Designing a minibinder against Ribonuclease VapC

The target is Ribonuclease VapC: MQFVLDCSVAISWCLVDENNDYADGILAMMPDSEAFVPLIWSLEIANVLLVAERRNRITTEQSSEAIALLQSLLIQVDMATDAFALGAILELGRREALASYDAAYLELAMRLGLPLATTDTRLAEAATRCGVALVTVNGENA

The starting binder is: RRKQRIIYYYYVVQRRLYRNPEAFTEEDYEELDIVKGYVERMQRLLDRGLPEEDREEFRELEREAKRHLSRLRRFYKEQ

Modelled complex:
Amino acid sequence: MQFVLDCSVAISWCLVDENNDYADGILAMMPDSEAFVPLIWSLEIANVLLVAERRNRITTEQSSEAIALLQSLLIQVDMATDAFALGAILELGRREALASYDAAYLELAMRLGLPLATTDTRLAEAATRCGVALVTVNGENA
Amino acid sequence: RRKQRIIYYYYVVQRRLYRNPEAFTEEDYEELDIVKGYVERMQRLLDRGLPEEDREEFRELEREAKRHLSRLRRFYKEQ
């Protein structure tokens, strides 16, 4: 299956103390899936890991394990995100009242014609308004 | 990027251990620790880009990790 993977889902995998049935269901699909992410994705993950470490929520070993998990998956970085940042992504963020980082995921899903996997309810609602399908797990949506 | 199914399954089991440690026996802990050692070595080879000269070693590590991980199958294969 092919879909755009919002960092909210991957963050749930990285933070071992989080329990989210939707995110776990997406993780179970990953061996047989190809995920697509905007160029900012790696920096978002790195920032979350840094914040979690500084708050003593996870150890640096746990961060390294999370990174190794993500690297074991087929996650394709969209190299065109930067070209759309100040145009289509900015316009979409204005229209849907999204931060630019969230708008980047929605814009990517629209441009590629792919469904979106997210645990962020605001992004999920914006996706629905834009005609972007949400990836479901056993009938569950974010 | 290439899918790494053995590394994926190892971390799925690790997440299960964190959430429900009482489901794991002493033998399960021993097997998981062995798998961890192999996965760490596999990851170091991947971090170097897995050049041709490392691929035989990587396959051997993967086979050994899989052998031990198969004893933990109930934790990463859905029932």

Nothing here has been measured in the laboratory: all structures and all effects on binding are computed predictions.

1. Q: In the binder's first helix, R19 hydrogen-bonds to the backbone of target E18 and forms a salt bridge with target D24. In the second, K36 grazes target E61. What does R19K/K36H do? A: Predicted binding is about the same, so the starting design remains the parent, the best design so far. K19 keeps the backbone bond and trades the salt bridge for a hydrogen bond to target N19, while H36 makes no lasting contact. Another long, positive side chain seems acceptable at position 19.

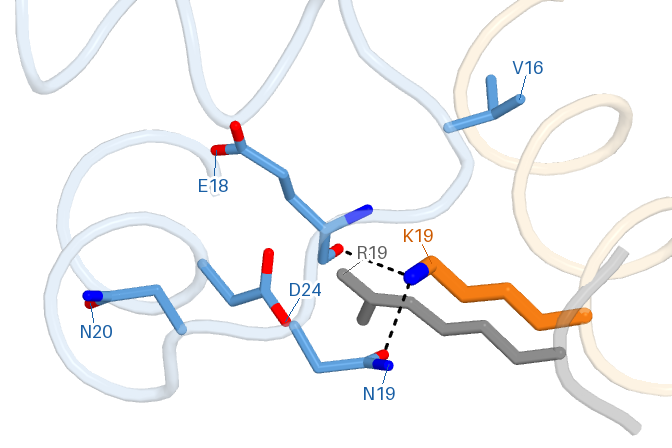
R19K, with the old side chain in gray, the new one in orange, and target V16, E18, N19, N20 and D24 in blue. Each close-up shows one of several predicted models, with close polar atoms joined by dashes; the description keeps to bonds found in a majority of the models.

2. Q: In the first helix, R5 rests against target P31, bonds to its backbone and pairs with target D32, while Y18 lies against target V16 and D17. How does R5F/Y18R fare? A: It is a poorer predicted binder. F5 retains only the packing against P31, and R18 touches V16 and pairs with target E65. The new salt bridge apparently cannot make up for the lost contacts, though either replacement could be responsible.

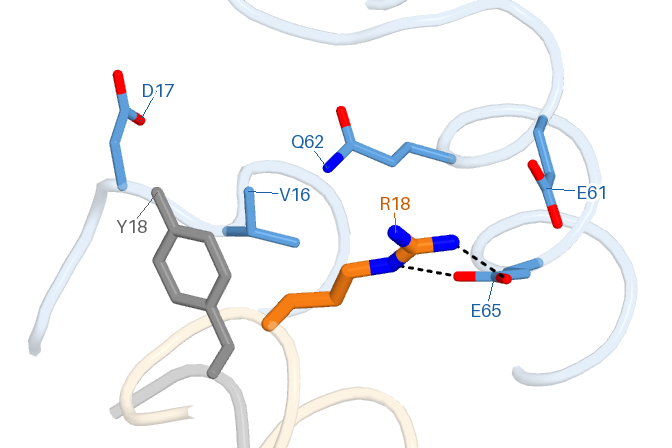
Y18R beside target V16, D17, E61, Q62 and E65.

3. Q: R19N/D47V changes the arginine that holds target E18 and D24, plus a second-helix residue with no stable target contact. What follows? A: The variant is expected to be a much weaker binder. It cannot be placed reliably on the target, so its contacts are unknown. Asparagine may lack the reach and charge that this acidic patch favors.

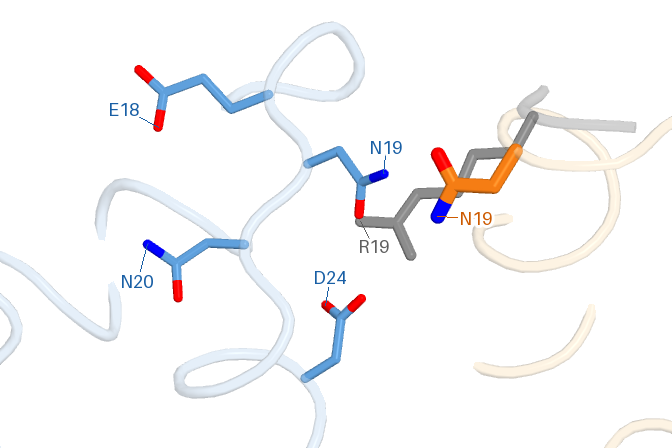
Binder replacement R19N with target E18, N19, N20 and D24.

4. Q: Q4, in the binder's opening loop, touches target S72 and shares a backbone hydrogen bond with it. What happens with Q4Y/R19H, which also changes the partner of target E18 and D24? A: The pair is predicted to destabilize the complex. Y4 preserves both S72 contacts, but H19 bonds only to the backbone of target V16, and binder R15 loses its packing against target L27. Histidine, shorter than arginine and mostly neutral, is the likelier cause.

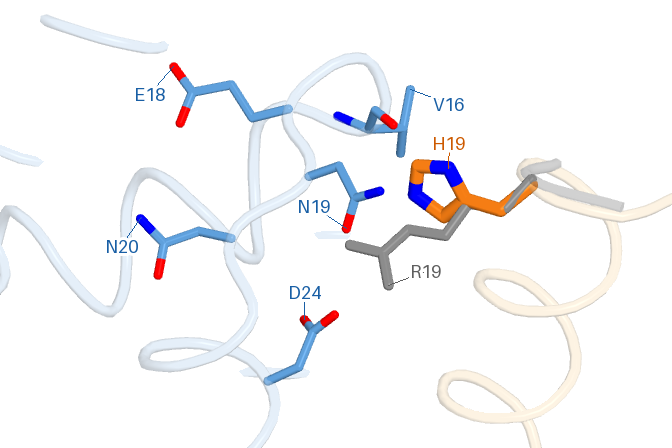
R19H among target V16, E18, N19, N20 and D24.

5. Q: R15, in the first helix, bonds to the target's W13 backbone, pairs with its D24 and leans on its L27. Y18 meets target V16 and D17. What comes of R15L/Y18L? A: This is a far poorer predicted binder, with no dependable bound arrangement. Leucine side chains form neither hydrogen bonds nor salt bridges, so losing the polar contacts of R15 is a plausible cause, although Y18L may contribute.

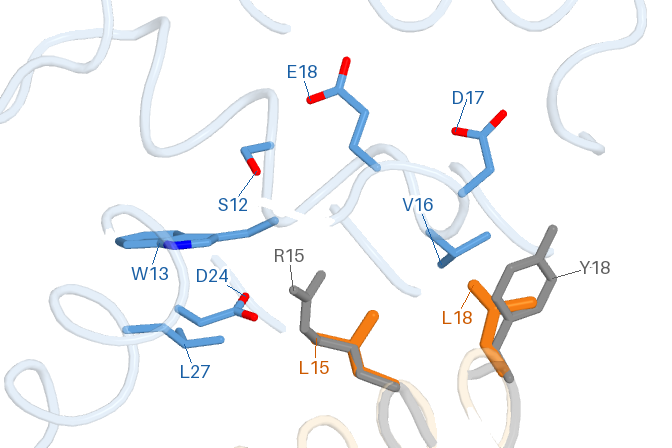
R15L/Y18L laid onto the parent's pose, with target S12, W13, V16, D17, E18, D24 and L27.

6. Q: R19Q/D47Y puts glutamine where arginine engages target E18 and D24, and tyrosine at a second-helix site without steady contact. What is the effect? A: The design is expected to be a weaker binder. Q19 only brushes the target, Y47 finds no partner, and binder R15 slips off target L27. The ability to hydrogen-bond, without a positive charge, seems insufficient at position 19.

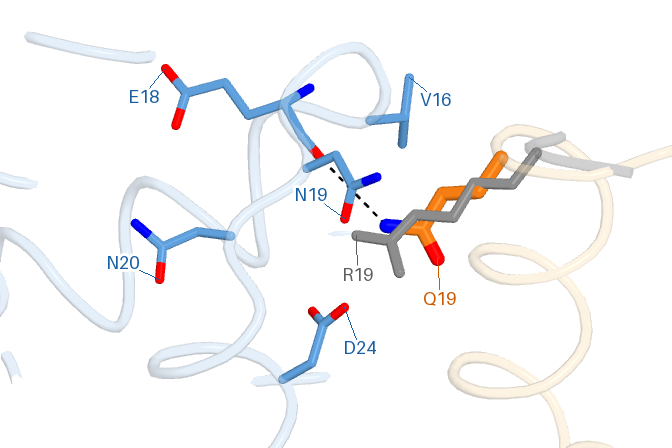
R19Q near target V16, E18, N19, N20 and D24.

7. Q: Binder Y18 covers target V16 and D17, and its neighbor R19 reaches target E18 and D24. How does Y18F/R19V compare with the parent? A: It is a poorer predicted binder. Its placement is too uncertain to read contacts from. Losing the charge at position 19 would fit the earlier steps, but the missing tyrosine hydroxyl cannot be judged separately.

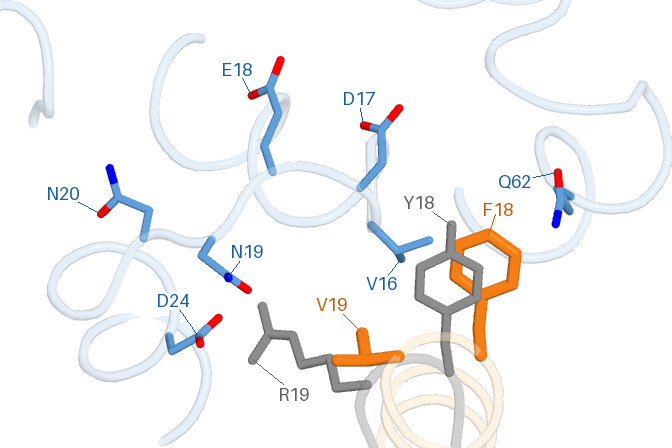
Y18F/R19V with target V16, D17, E18, N19, N20, D24 and Q62.

8. Q: Neither Q14 in the first helix nor K77 in the binder's tail touches the target consistently. What does Q14K/K77P do? A: It is predicted to stabilize the complex greatly, and the variant becomes the parent. K14 forms a salt bridge with target E65, and P77 settles against target A28. Binder Y8 and V12 also gain contacts with target L69 and L27, respectively. Charge pairing and extra nonpolar packing probably both help, but this step cannot divide the credit.

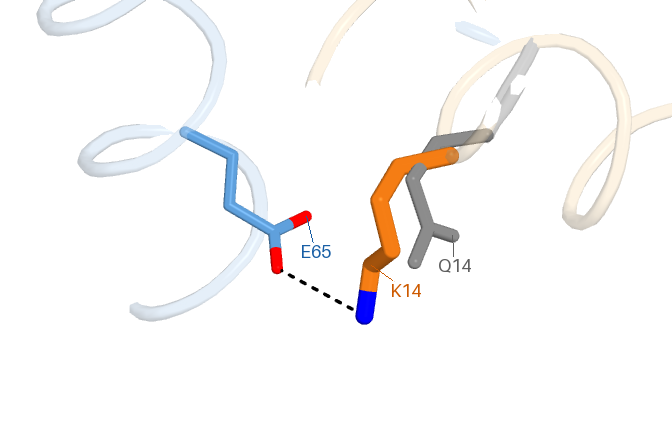
Q14K and target E65.

9. Q: In the opening loop, K3 bonds to the backbone of target P31 and lies against target P31 and L74, while Q4 holds target S72. What results from K3M/Q4L? A: The variant is expected to be a stronger binder and takes over as parent. M3 gives up the hydrogen bond and nestles against target P31 and L73. L4 keeps both S72 contacts, while binder Y8 loses target L69. Nonpolar side chains may suit this largely hydrophobic patch, though neither replacement is tested alone.

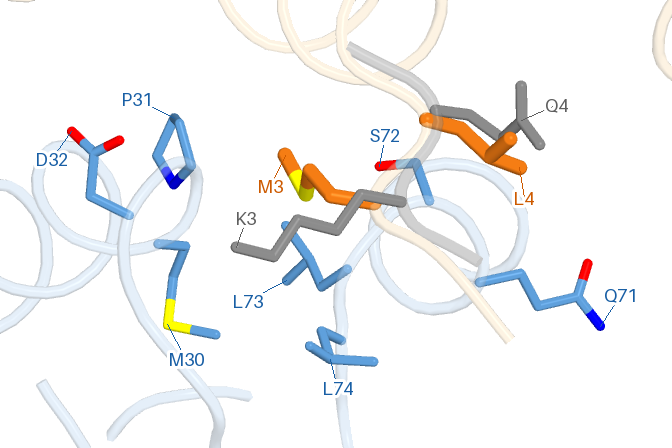
K3M/Q4L alongside target M30, P31, D32, Q71, S72, L73 and L74.

10. Q: R19 still engages target E18 and D24, and the tail residue E78 skims target A28. What about R19S/E78R? A: It is a much poorer predicted binder, and no trustworthy pose emerges. Small, neutral serine probably cannot stand in for arginine, though reversing a charge in the tail may also matter.

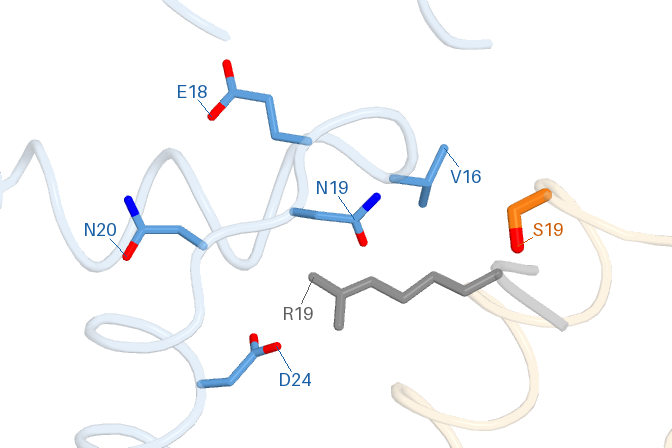
R19S with target V16, E18, N19, N20 and D24.

11. Q: At the binder's tip, R1 lightly touches target Q71, L73, L74 and I75. In this parent, R15 bonds to the backbones of target S12 and W13 and pairs with target D24. How does R1F/R15Q fare? A: It is predicted to destabilize the complex severely. F1 has no stable contact and Q15 keeps only the W13 bond, although binder Y18 gains target Q62. The lost salt bridge and backbone bond at position 15 are the likeliest explanation.

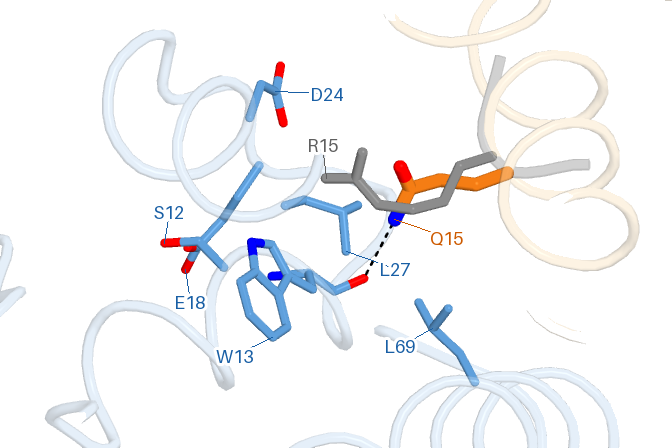
R15Q amid target S12, W13, E18, D24, L27 and L69.

12. Q: I7 in the first helix sits against target S72, and the terminal Q79 grazes target A28 and D32. What does I7L/Q79W bring? A: A much weaker binder is expected. L7 hardly reaches S72, and W79 has no steady partner. The shape of isoleucine may matter, but these modest contact changes do not explain so large an effect.

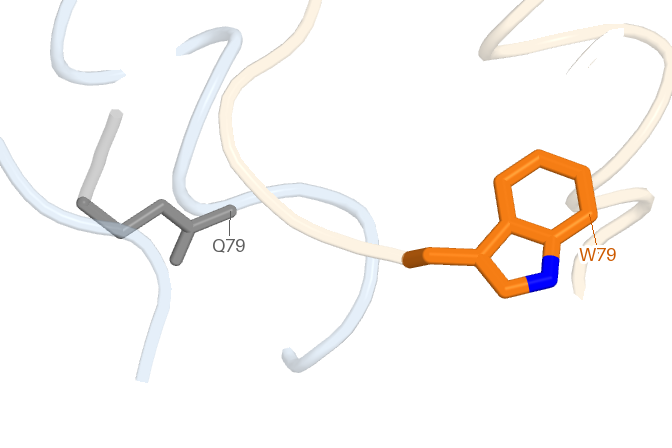
Q79W, with the old binder laid onto the new pose and no target residue close enough to draw.

13. Q: Binder K14 lies against target E65 and forms a salt bridge with it, while Q43 in the second helix brushes target A68 and Q71. What follows from K14D/Q43I? A: The result is a far poorer predicted binder. Both I43 and binder I7 gain packing against A68, but D14 puts a negative charge beside E65. Binder E40 also ends up near target E61, and binder R5 loses its salt bridge to target D32. Repulsion and lost charge pairs probably outweigh the added packing.

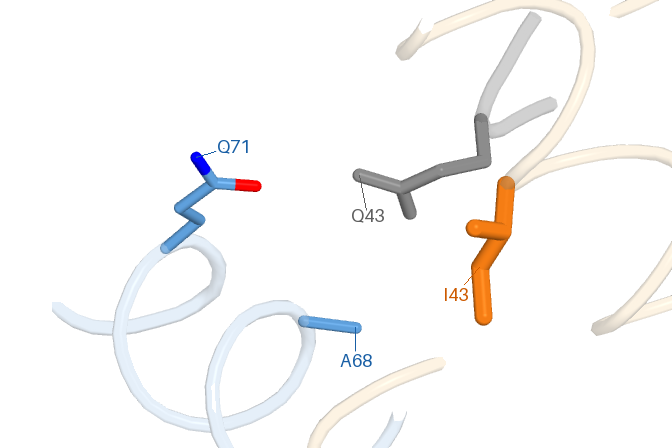
Q43I next to target A68 and Q71.

14. Q: Y11 in the first helix spreads across target E65, A68 and L69, and P77 rests on target A28. What happens with Y11R/P77W? A: The pair is predicted to destabilize the complex greatly. R11 touches the same three residues, but W77 scarcely meets A28. Binder V12 loses target L27, while binder Y8 regains target L69. Arginine may cover this surface less well than an aromatic ring, or the tail may need the compact rigidity of proline.

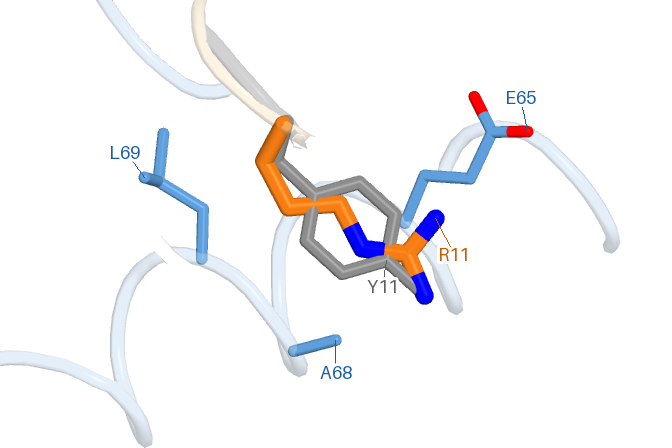
Y11R facing target E65, A68 and L69.

15. Q: R1H/K14Q alters the tip that skims target Q71 and L73 to I75, and returns the partner of target E65 to glutamine. How does it compare? A: It is expected to be a weaker binder. H1 just grazes target L74, and Q14 makes no lasting contact. Since position 1 touches so little either way, the result suggests that the K14 salt bridge is useful.

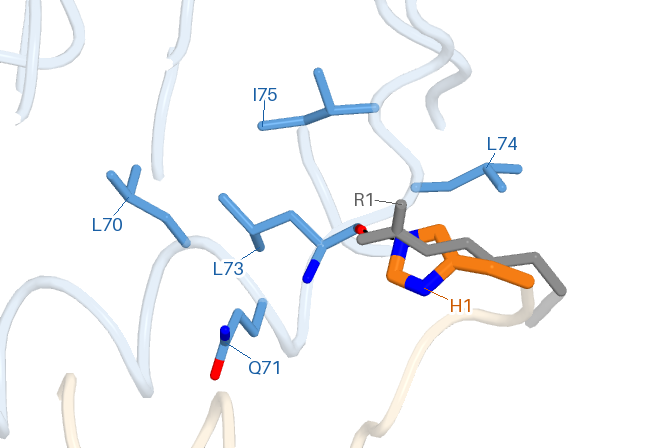
R1H with target L70, Q71, L73, L74 and I75.

16. Q: R1F/R15E changes the same loosely touching tip, along with the arginine that holds target S12, W13 and D24. What is the outcome? A: This is a much poorer predicted binder, whose position on the target is unresolved. Glutamate would plausibly repel D24. R1F is present here as in step 11, so its share remains unknown.

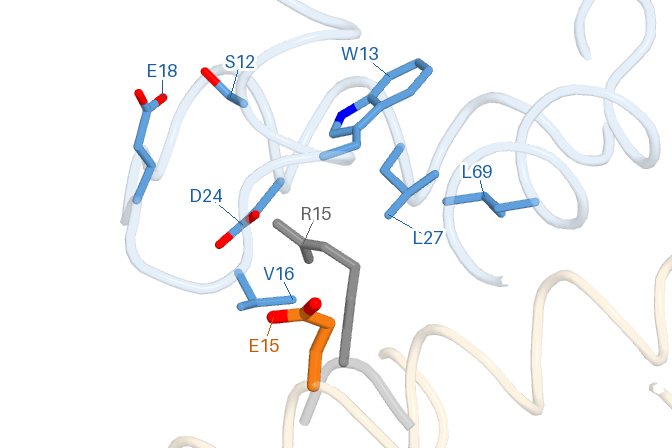
R15E with target S12, W13, V16, E18, D24, L27 and L69.

17. Q: In the parent, Y18 leans on target V16, and Q79 makes glancing contact with target A28 and D32. What does Y18H/Q79K do? A: The variant is expected to be a far weaker binder. Yet H18 still touches V16, and K79 gains a salt bridge with D32, so the contacts do not account for the result. The larger tyrosine ring may offer something that histidine lacks.

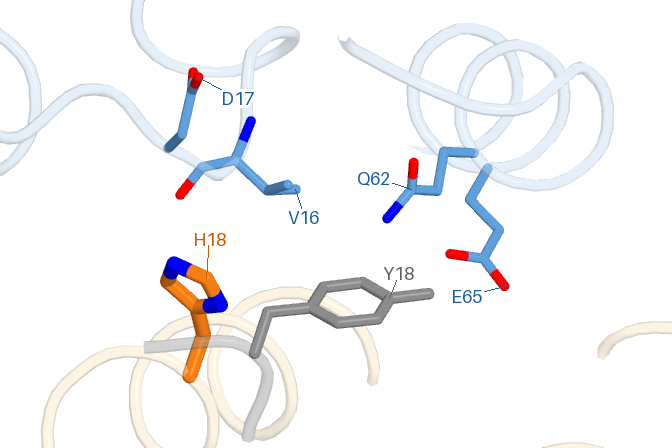
Y18H near target V16, D17, Q62 and E65.

18. Q: Y11R/P77L replaces the ring lying over target E65, A68 and L69, and the proline beside target A28. How does it fare? A: It is predicted to destabilize the complex sharply. R11 keeps only L69 and L77 has no steady contact, although binder M3 picks up target M30. As in step 14, a poorer fit at either position could be the cause.

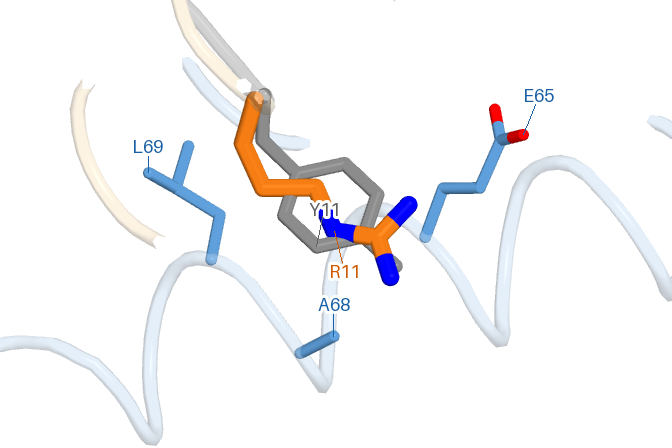
Y11R with target E65, A68 and L69.

19. Q: In the opening loop, R1 brushes the target around L74, and M3 fits against target P31 and L73. What comes of R1Q/M3G? A: It is a far poorer predicted binder. Q1 only skims P31, G3 has no stable contact, and binder L4 loses its backbone bond to target S72. Glycine removes the nonpolar side chain and probably loosens the loop as well.

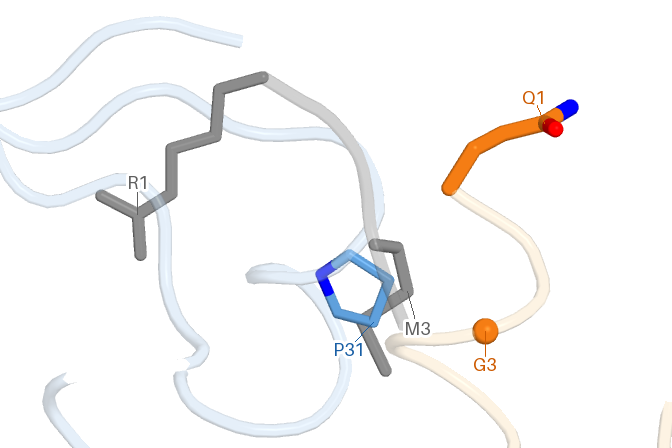
R1Q/M3G near target P31, with the old binder laid onto the new pose.

The best design comes from step 9 and carries K3M/Q4L/Q14K/K77P. It is expected to be a much stronger binder than the start, and its interface is modelled with confidence.

Its sequence is: RRMLRIIYYYYVVKRRLYRNPEAFTEEDYEELDIVKGYVERMQRLLDRGLPEEDREEFRELEREAKRHLSRLRRFYPEQ

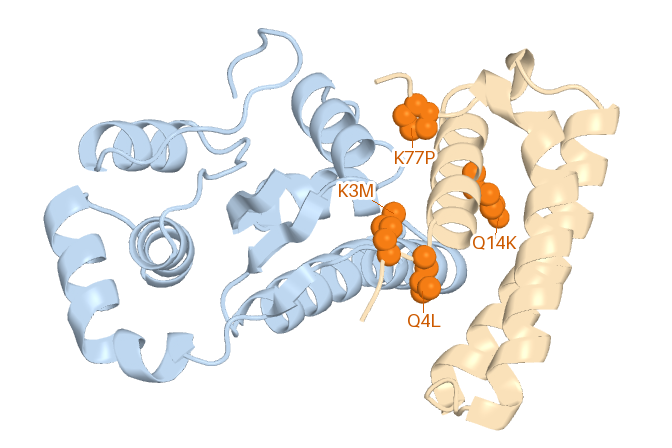
The whole final complex, with the target in pale blue, the binder in pale orange, and side chains that differ from the start as orange spheres.

The predictions favor a binder whose first helix offers long, positive side chains to the target's acidic residues: R5 to target D32, K14 to target E65, and R15 and R19 to target D24. The three arginines also hydrogen-bond to the target's backbone. At position 19, lysine is the only alternative tried that appears tolerated.

Between these charges, the favored side chains are aromatic or nonpolar. Binder I7 meets target S72, Y8 covers target L27, P31 and L73, and Y11 spans target E65, A68 and L69. Binder V12 touches target L27, and Y18 rests on target V16. In the loops, the predictions favor a nonpolar M3 against target P31 and L73, a backbone bond from position 4 to target S72, and a compact P77 against target A28. The second helix contributes little direct contact.

The predictions argue against neutral residues at binder positions 14, 15 and 19, acidic ones at 14 and 15, glycine at 3, and giving up I7, Y11, Y18 or P77. Because the replacements come in pairs, each of these preferences is an inference. A new salt bridge is no guarantee of better predicted binding when an established interface residue changes along with it.